Designing a minibinder against precorrin-2 C20-methyltransferase

The target is a bacterial precorrin-2 C20-methyltransferase: MKGTFYVVGVGPGDPELITLKAVRILRDCPVWLTPAAQKNGNSTALAIASSNVSTKEKIILSHHFPMKKIHMGKTPDGEVKDAWEKAAALINEQLEAGNDVALPTLGDPAIYCTGFYVYETLLKLNPDAAIQIIPGISAIGATAAVATTPLCLGDDRVAVIPAIFESDRIRDILLQFDAVVFMKVYKTMDRLVPLLEELDLLDKAVLVERTSMADQRVHHDLKAVLNQELHYFSTLIVRKS

The starting design is a 65-residue minibinder: MDLYELIYDGDYEGLYNFLKSLGLTDEQANRIIRIAKQFETEEFAPDLYDHIEDLVEEYVEKNNQ

Modelled complex:
């Protein structure tokens, strides 16, 4: 019988925020795929998984995923395409042998998980592949908890957007929604802070770097943030209420 | 060696020397290295590499004016 490919949310950083189901799936899968950006690099998702599940009897497939951007609907350059196709082929080989494969994923797979490109590549190679998505606690929920604030109550509407800056569009979203979550704001705060100030929202905003991790930083004074280098993994919550 | 290979290898001494050869100041080169070190644990951050490329190009342009 063919195996199943699992994309497993392991939570935002704190090993105690992994779900019981994620632990069971990781324990039951004989093979884990762990992407790495660097030749000898590690994975935060792997570290969370391995602190909850022994890897002694696991086959850990560490595979380089390209550092370059992947655009939907475009043909990647040859090295990027080869790496994804090799990863998909490795997964498919295990599934055809009857082995379940887990891909540990930081946070929740449903929310800006770039590992879904592995999923798409696998489906092109094997359209009948059995795939399951295991949810996890997202950086969004973890950041709200750190900020000790709800995202929404009652009839509140919330928007979750990447910090791709088009100021008129961002202004419209900030005006329309009761809360806005900006993902990966590490390079856009110099443009967001003036806009938030213009809209009288600076004191309604909290920025958290590496939420729920040991080196987490919480920023309530967003003007002070402009003098700092922010980590790639940074989340901004703006809540009007 | 190019920017991509130096970061992929985690060769930060080589990366520093490469950036200095492009005309970056010590502060600029060290900033790029701090950003690049995030790839030690962030296995899939393609926007981050584009950001590094953009910063290097910006610094080269500024320093050569």
């Amino acid at each position: 019988m063919k195996g199943t490919f699992y994309v497993v949310g392991v939570g935002p950083g704190d090993p105690e925020l992994i779900t019981l189901k994620a632990v069971r799936i990781l324990r039951d899968c004989p093979v884990w795929l762990t992407p790495a950006a660097q030749k000898n690099g590690n994975s935060t998702a792997l570290a969370i998984a391995s602190s909850n599940v022994s890897t002694k009897e696991k086959i850990i497939l560490s595979h380089h995923f390209p550092m370059k951007k992947i655009h939907m609907g475009k043909t990647p350059d040859g090295e990027v395409k080869d790496a994804w196709e090799k990863a998909a082929a490795l997964i498919n080989e295990q599934l055809e042998a009857g082995n379940d494969v887990a891909l540990p994923t930081l946070g929740d797979p449903a929310i800006y998980c770039t590992g879904f490109y592995v999923y798409e590549t696998l489906l092109k190679l094997n359209p009948d592949a059995a795939i399951q998505i295991i949810p996890g606690i997202s950086a969004i929920g973890a950041t709200a908890a750190v900020a000790t604030t709800p995202l929404c109550l009652g009839d509140d509407r919330v928007a979750v957007i990447p910090a791709i800056f088009e100021s008129d569009r961002i202004r419209d979203i900030l005006l329309q929604f009761d809360a806005v979550v900006f993902m990966k704001v590490y390079k856009t705060m110099d443009r967001l802070v003036p806009l938030l100030e213009e809209l009288d929202l600076l004191d309604k905003a909290v920025l958290v770097e590496r939420t729920s991790m040991a080196d987490q930083r919480v920023h309530h004074d967003l003007k002070a943030v402009l003098n700092q280098e922010l980590h790639y993994f940074s989340t901004l919550i703006v809540r009007k209420s | 060696m190019d920017l991509y290979e130096l970061i992929y290898d985690g060769d930060y001494e080589g990366l520093y020397n490469f950036l200095k050869s492009l005309g970056l100041t010590d502060e600029q080169a060290n900033r790029i290295i701090r950003i690049a070190k995030q790839f030690e644990t962030e296995e899939f951050a393609p926007d981050l590499y584009d950001h590094i490329e953009d910063l290097v190009e910006e610094y080269v342009e500024k320093n050569n004016q």

Every structure and every verdict on binding here comes from computation, with nothing measured in an experiment.

The site is made mostly of target loops. In the starting model, the binder's first helix lies against target Gln38, Lys39 and Met67, while its third helix runs past target Glu229 and His231. The binder loop at positions 42 to 45 reaches toward target Pro35, Phe65, Thr114 and Arg210, and the fourth helix meets target Lys69, Tyr186 and Tyr232. Each trial mutates the current lead, meaning the best design so far, and is compared with it.

Trial 1. R31H + E40L + L48Q scores below the starting design, which remains the current lead. The variant cannot be placed reliably on the target, so any explanation rests on the old contacts. Binder Arg31 forms a salt bridge with target Glu229, and binder Leu48 lies against target Tyr186 and Tyr232. Giving up both a positive charge and a nonpolar surface plausibly hurts.

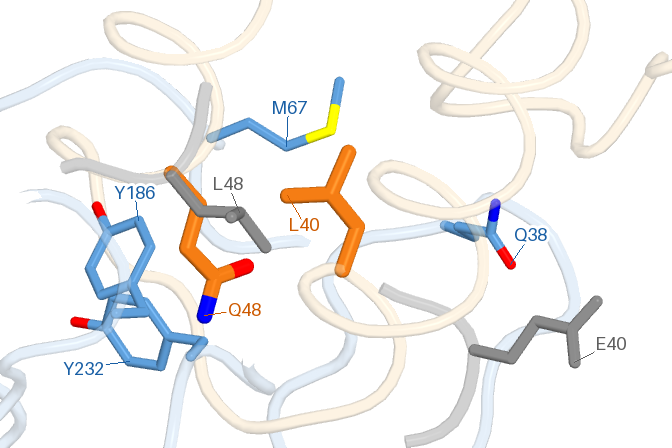
E40L and L48Q are overlaid on the earlier pose near target Gln38, Met67, Tyr186 and Tyr232, with old side chains gray, new ones orange and target residues blue. Throughout, dashed lines are the polar contacts of just the one model drawn; the text goes by what most predictions agree on, which may be fewer bonds.

Trial 2. T41E + F44Y + H51W scores about level with the current lead and is not kept. Binder Tyr44 reaches further than phenylalanine, hydrogen bonding to the backbone of target Lys68 and Ile70. Binder Glu41 gains a salt bridge to target Arg210, but binder Glu42 loses its own, so that gain may be only an exchange.

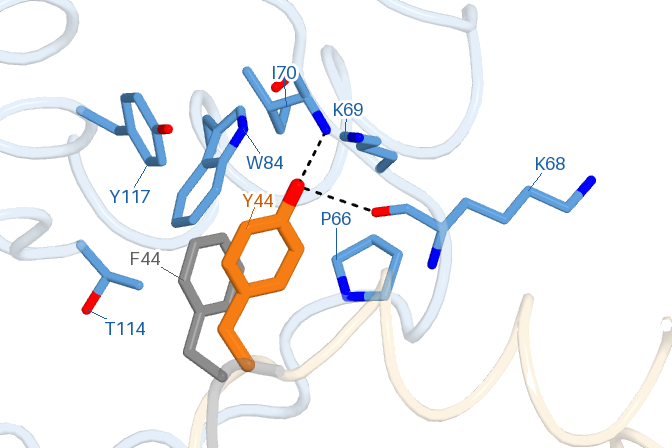
F44Y is shown among target Lys68, Ile70, Trp84, Thr114 and Tyr117.

Trial 3. With F39S + D47Q, the design scores below the current lead, and its pose is uncertain. Serine is too small to replace the ring of binder Phe39 against target Ala37, Gln38 and Met67. Glutamine lacks the charge that pairs binder Asp47 with target Lys69. Either loss could matter.

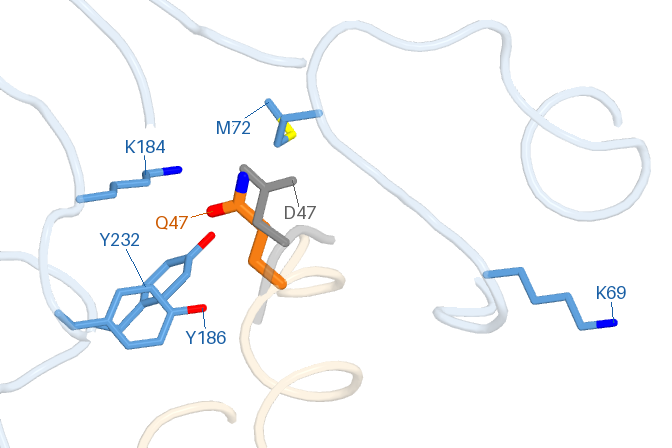
D47Q is shown near target Lys69, Tyr186 and Tyr232.

Trial 4. R31G + A36M + D50E scores below the current lead. Binder Glu50 gains a salt bridge with target Lys69, while binder Met36 only grazes the target. Glycine leaves position 31 almost out of reach of target Glu229, and binder Ile35 loses that contact too, although binder Arg34 steps in. Glycine may also destabilize the helix.

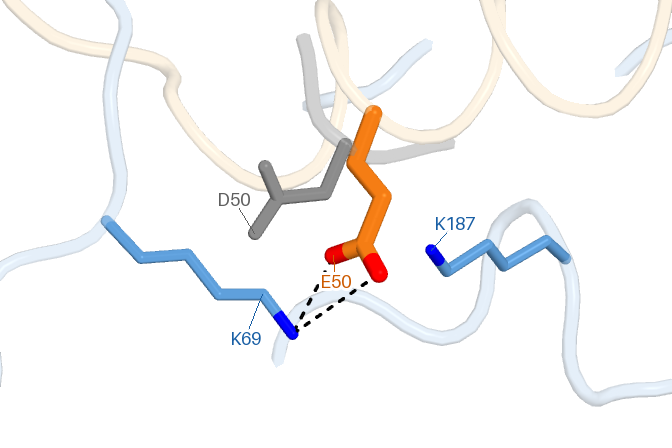
D50E appears with target Lys69 and Lys187.

Trial 5. H51W alone leaves the score essentially unchanged and is set aside. Tryptophan rests against target Tyr186 and Lys187 just as histidine does, so the larger ring seems to find nothing extra there.

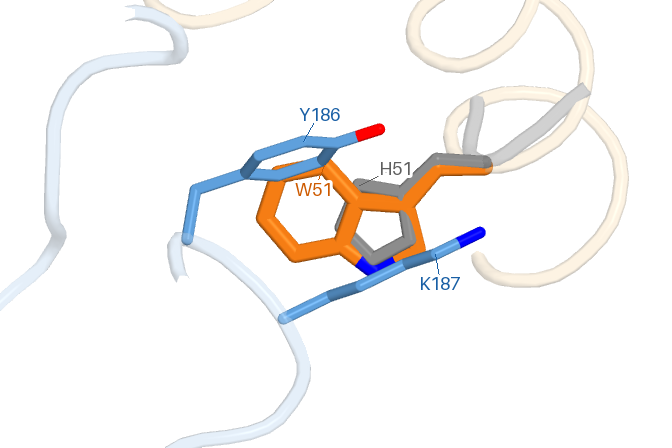
H51W is drawn beside target Tyr186 and Lys187.

Trial 6. The pair R31K + Q38R scores below the current lead and yields no dependable model of the complex. Binder Gln38 normally touches target His231 and hydrogen bonds to the backbone of target Tyr232. The longer arginine may fit that spot poorly, but its effect cannot be separated from that of the lysine.

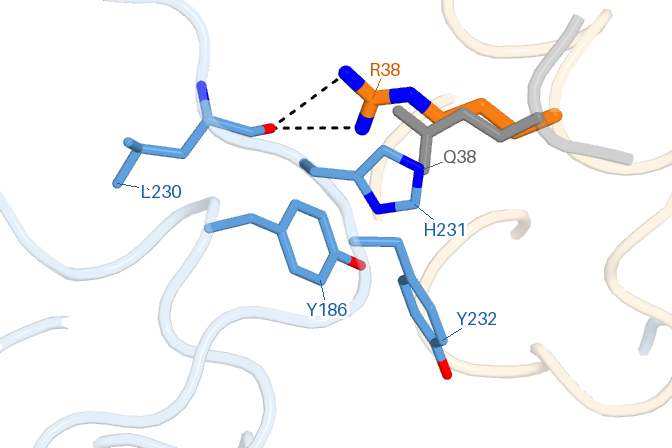
Q38R is shown near target Leu230, His231 and Tyr232.

Trial 7. I7E + E43F + D47K scores far below the current lead. Its placement is unresolved, but each mutation changes the chemistry sharply. I7E puts a charge beside target Met67, E43F removes a hydrogen bond partner of target Ser43, and D47K sets a positive charge near target Lys69.

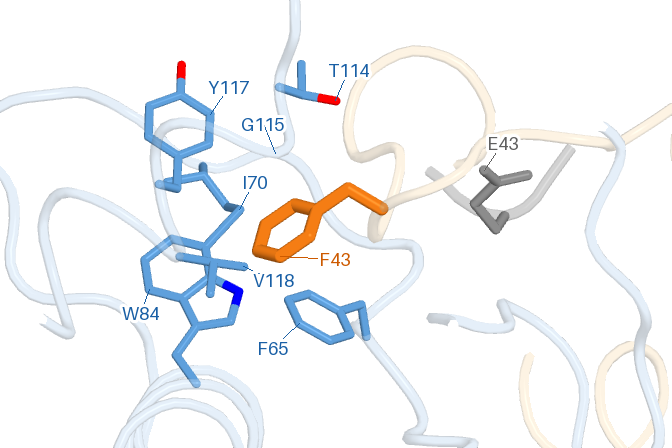
E43F is overlaid on the earlier pose with target Phe65, Ile70, Trp84 and Thr114.

Trial 8. Y8L + E40Y + T41Q comes in below the current lead, with no trustworthy pose. Binder Tyr8 spreads across target Gln38, Lys39 and His64, a surface that leucine may cover less well. Binder positions 40 and 41 bond through their backbones, so the old contacts say little about those two mutations.

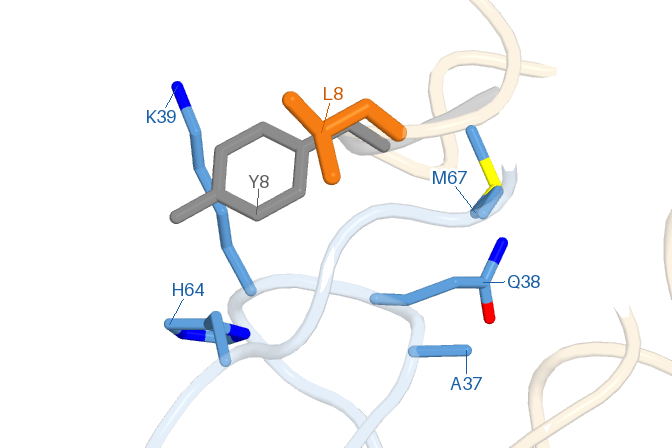
Y8L is shown with target Gln38, Lys39 and His64.

Trial 9. A36K + D47E roughly ties with the current lead, which stays. Binder Lys36 gains a hydrogen bond to target Gln38 as binder Ile7 and Tyr12 lose theirs. Binder Glu47 still touches target Lys69 but lacks the old salt bridge. Gains and losses may cancel, and that bridge appears dispensable in this setting.

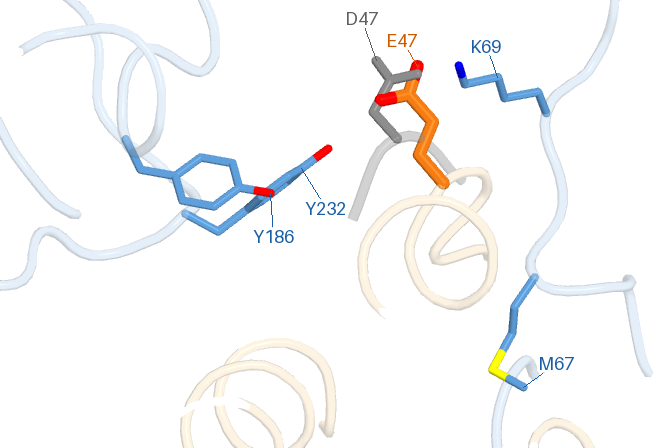
D47E appears near target Lys69, Tyr186 and Tyr232.

Trial 10. The variant F44L + L48H scores below the current lead and cannot be positioned with confidence. It removes the aromatic ring that meets target Phe65 and Thr114, and offers target Tyr186 and Tyr232 a more polar partner. Poorer packing at either patch is a reasonable guess.

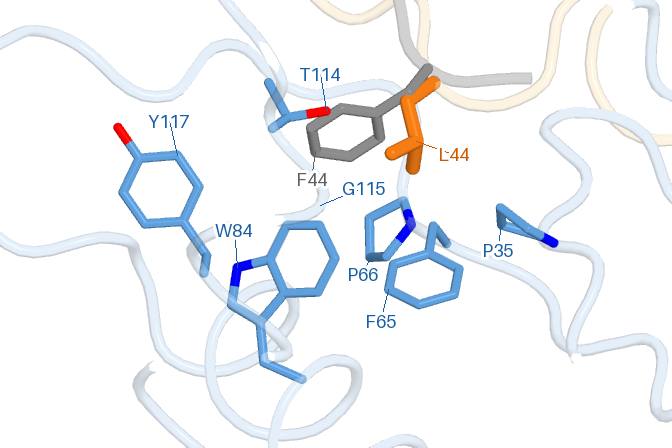
F44L is drawn among target Phe65, Trp84 and Thr114.

Trial 11. E40D + T41A + P46N scores below the current lead, and the new contacts cannot be read reliably. Binder Glu40 and Thr41 make backbone hydrogen bonds with target Asn42 and Thr44, and binder Pro46 begins the fourth helix against target Lys69. The mutations may disturb the backbone shape on either side of the loop.

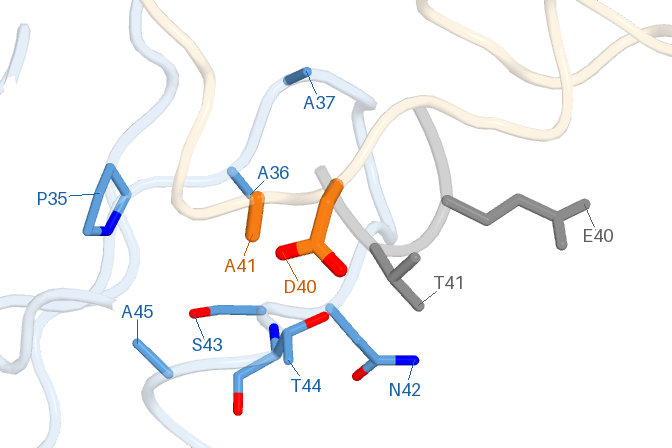
E40D and T41A are overlaid on the earlier pose near target Asn42, Ser43 and Thr44.

Trial 12. E42L scores above the current lead and replaces it. The old glutamate pairs with target Arg210 and touches target His231. Leucine instead settles against target Tyr232 and Phe233, and the backbones of binder residues 42 and 43 both hydrogen bond to target Ala37. As the only mutation, E42L earns the credit, probably because a nonpolar side chain suits these aromatic neighbors well enough to outweigh the lost salt bridge.

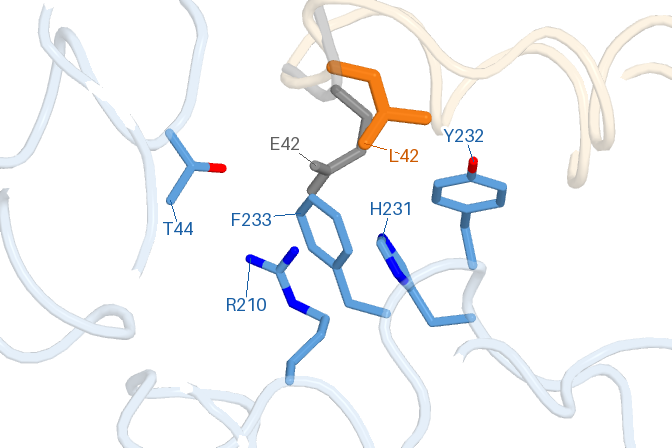
E42L is shown with target Arg210, His231, Tyr232 and Phe233.

Trial 13. L48F makes no real difference to the score and is not carried forward. Phenylalanine keeps leucine's contacts with target Tyr186 and Tyr232, suggesting that either hydrophobic side chain serves here.

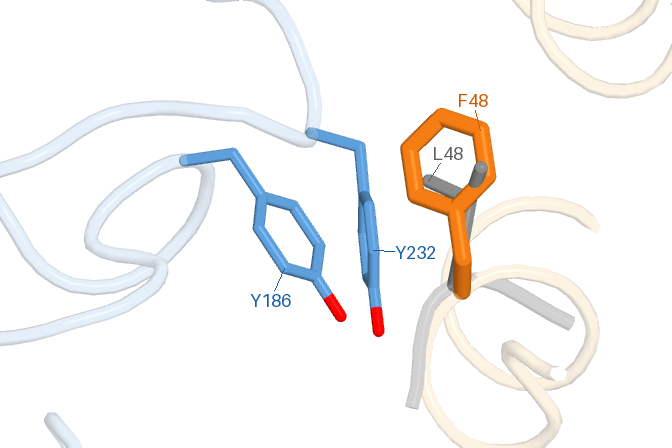
L48F is drawn beside target Tyr186 and Tyr232.

Trial 14. R31L + T41E + F44Y scores above the current lead, and all three mutations are kept. Binder Leu31 touches target Glu229 without a salt bridge, and binder Tyr44 sits against target Phe65, Trp84 and Thr114. Binder Glu41 adds a salt bridge to target Arg210 and a hydrogen bond to target His231. Unlike in trial 2, no binder Glu42 competes for that arginine, which may explain the different result, although no single mutation is isolated.

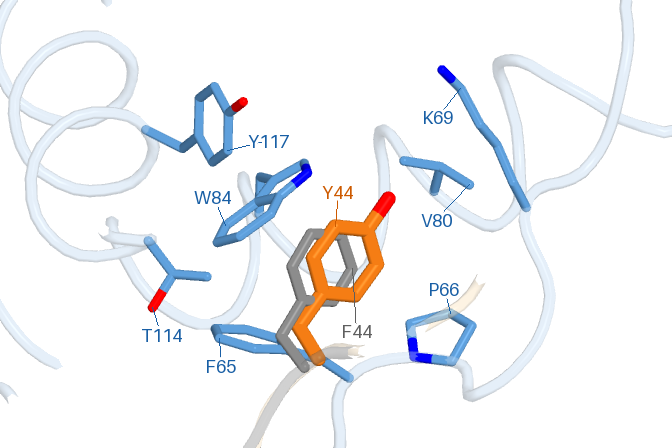
F44Y appears with target Phe65, Trp84, Thr114 and Tyr117.

Trial 15. Together, L48F + H51Y score above the current lead and are adopted. Binder Phe48 lies on target Tyr186 and Tyr232, and binder Tyr51 on target Tyr186 and Lys187, though histidine's hydrogen bond to target Glu229 is lost. The packing partners are unchanged, so the contacts do not clearly explain the gain. Since L48F is neutral in trial 13, the tyrosine or the pairing of the two rings may be responsible.

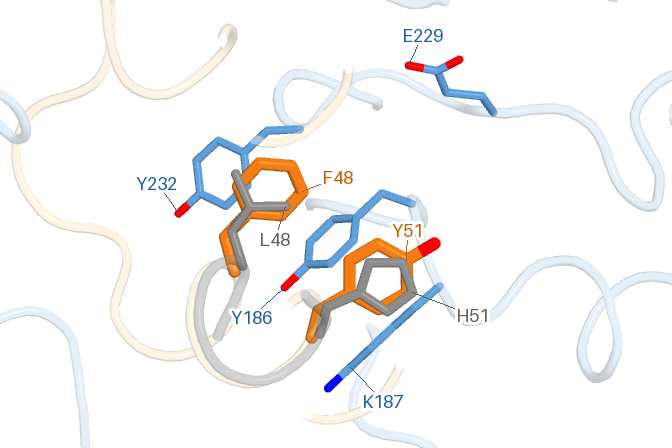
L48F and H51Y are shown near target Tyr186, Lys187, Glu229 and Tyr232.

Trial 16. L31V + F48R + Y51E lands far below the current lead. Binder Val31 still touches target Glu229. Binder Arg48 retains both target tyrosines and adds a hydrogen bond to the backbone of target Leu230, but binder Glu51 hardly reaches target Tyr186 and Lys187. The likely cost is replacing two rings with charged groups, which prefer water to this largely aromatic patch.

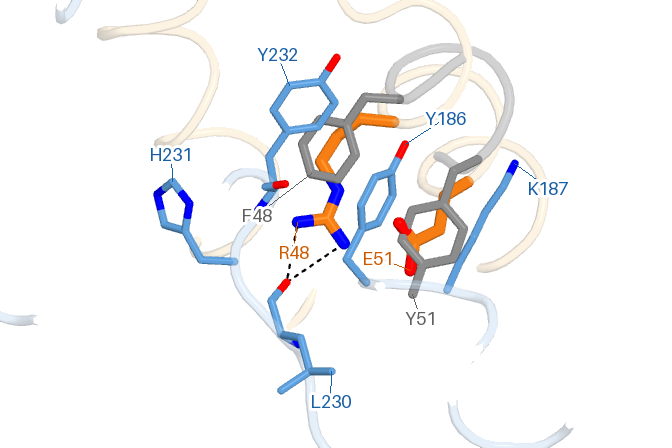
F48R and Y51E are drawn with target Tyr186, Lys187, Leu230 and Tyr232.

Trial 17. With L31R + I33V + E43D, the design scores above the current lead and takes its place. Binder Arg31 restores the salt bridge to target Glu229 as binder Arg34 gives it up, and binder Val33 makes no consistent target contact. The shorter binder Asp43 keeps target Pro35 and Ala37 but releases target Ser43, while binder Tyr44 gains a hydrogen bond to the backbone of target Lys68. The restored charge or a better-seated loop could account for the gain.

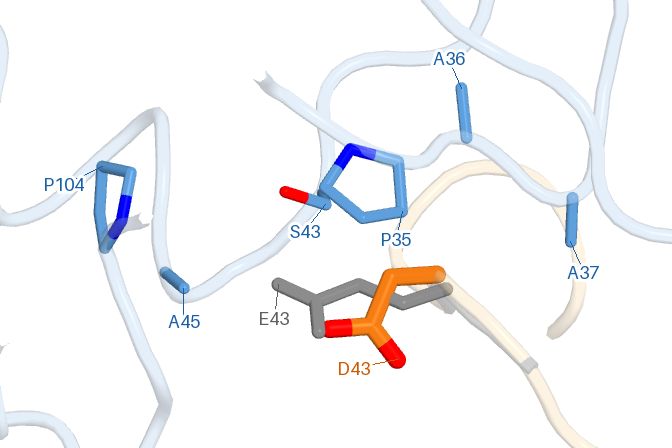
E43D is shown near target Pro35, Ala37 and Ser43.

Trial 18. I35R + F48L scores below the current lead and is dropped. Binder Arg35 trades packing against target Glu229 for a hydrogen bond to the backbone of target Leu230. Binder Leu48 still meets target Tyr186 and Tyr232. The tie in trial 13 casts suspicion on I35R, although phenylalanine may matter more now that binder Tyr51 is beside it.

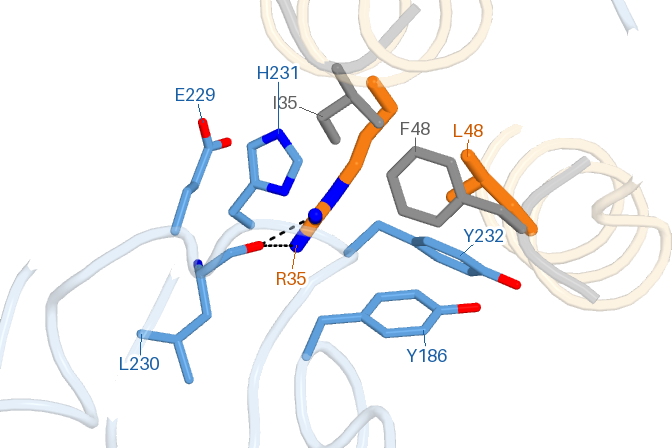
F48L and I35R appear with target Tyr186, Glu229, Leu230 and Tyr232.

The best design overall is the one from trial 17: MDLYELIYDGDYEGLYNFLKSLGLTDEQANRIVRIAKQFEELDYAPDFYDYIEDLVEEYVEKNNQ

It carries I33V + T41E + E42L + E43D + F44Y + L48F + H51Y, with position 31 back at its original arginine. It scores far above the starting design, and its interface is predicted with confidence.

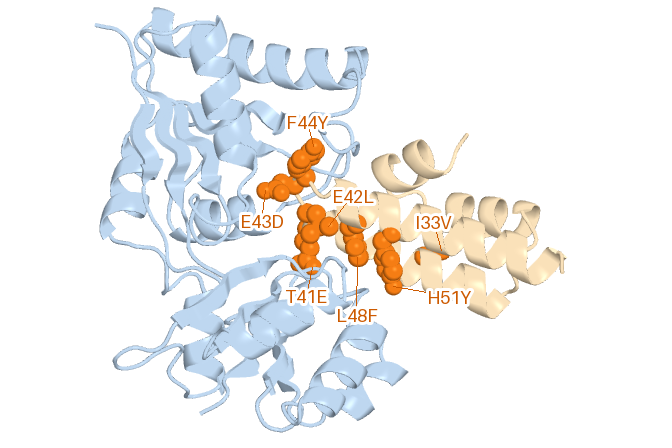
The final complex has the target in pale blue and the binder in pale orange, with side chains that differ from the start as orange spheres.

The predictions favor an interface centered on binder positions 41 to 51. The clearest preference is for leucine over glutamate at 42, against target Tyr232 and Phe233. With support only from combined mutations, they also favor glutamate at 41 for target Arg210, a small acidic residue at 43, and an aromatic ring at 44 against target Phe65, Trp84 and Thr114. Around target Tyr186, they favor a hydrophobic residue at 48 and a ring at 51, with phenylalanine and tyrosine the best pair tried.

Around this core, the best model keeps backbone hydrogen bonds to target Ala37, Asn42 and Thr44. It also retains binder Tyr8, Ile35, Gln38, Phe39, Pro46 and Asp47, and pairs binder Arg31 with target Glu229, although leucine is tolerated at 31. The changes to avoid, each seen only alongside other mutations, are polar or charged side chains at 48, an acid at 51 or 7, glycine at 31, a bulky ring at 43, a positive charge at 47, and loss of the rings at 8, 39 or 44.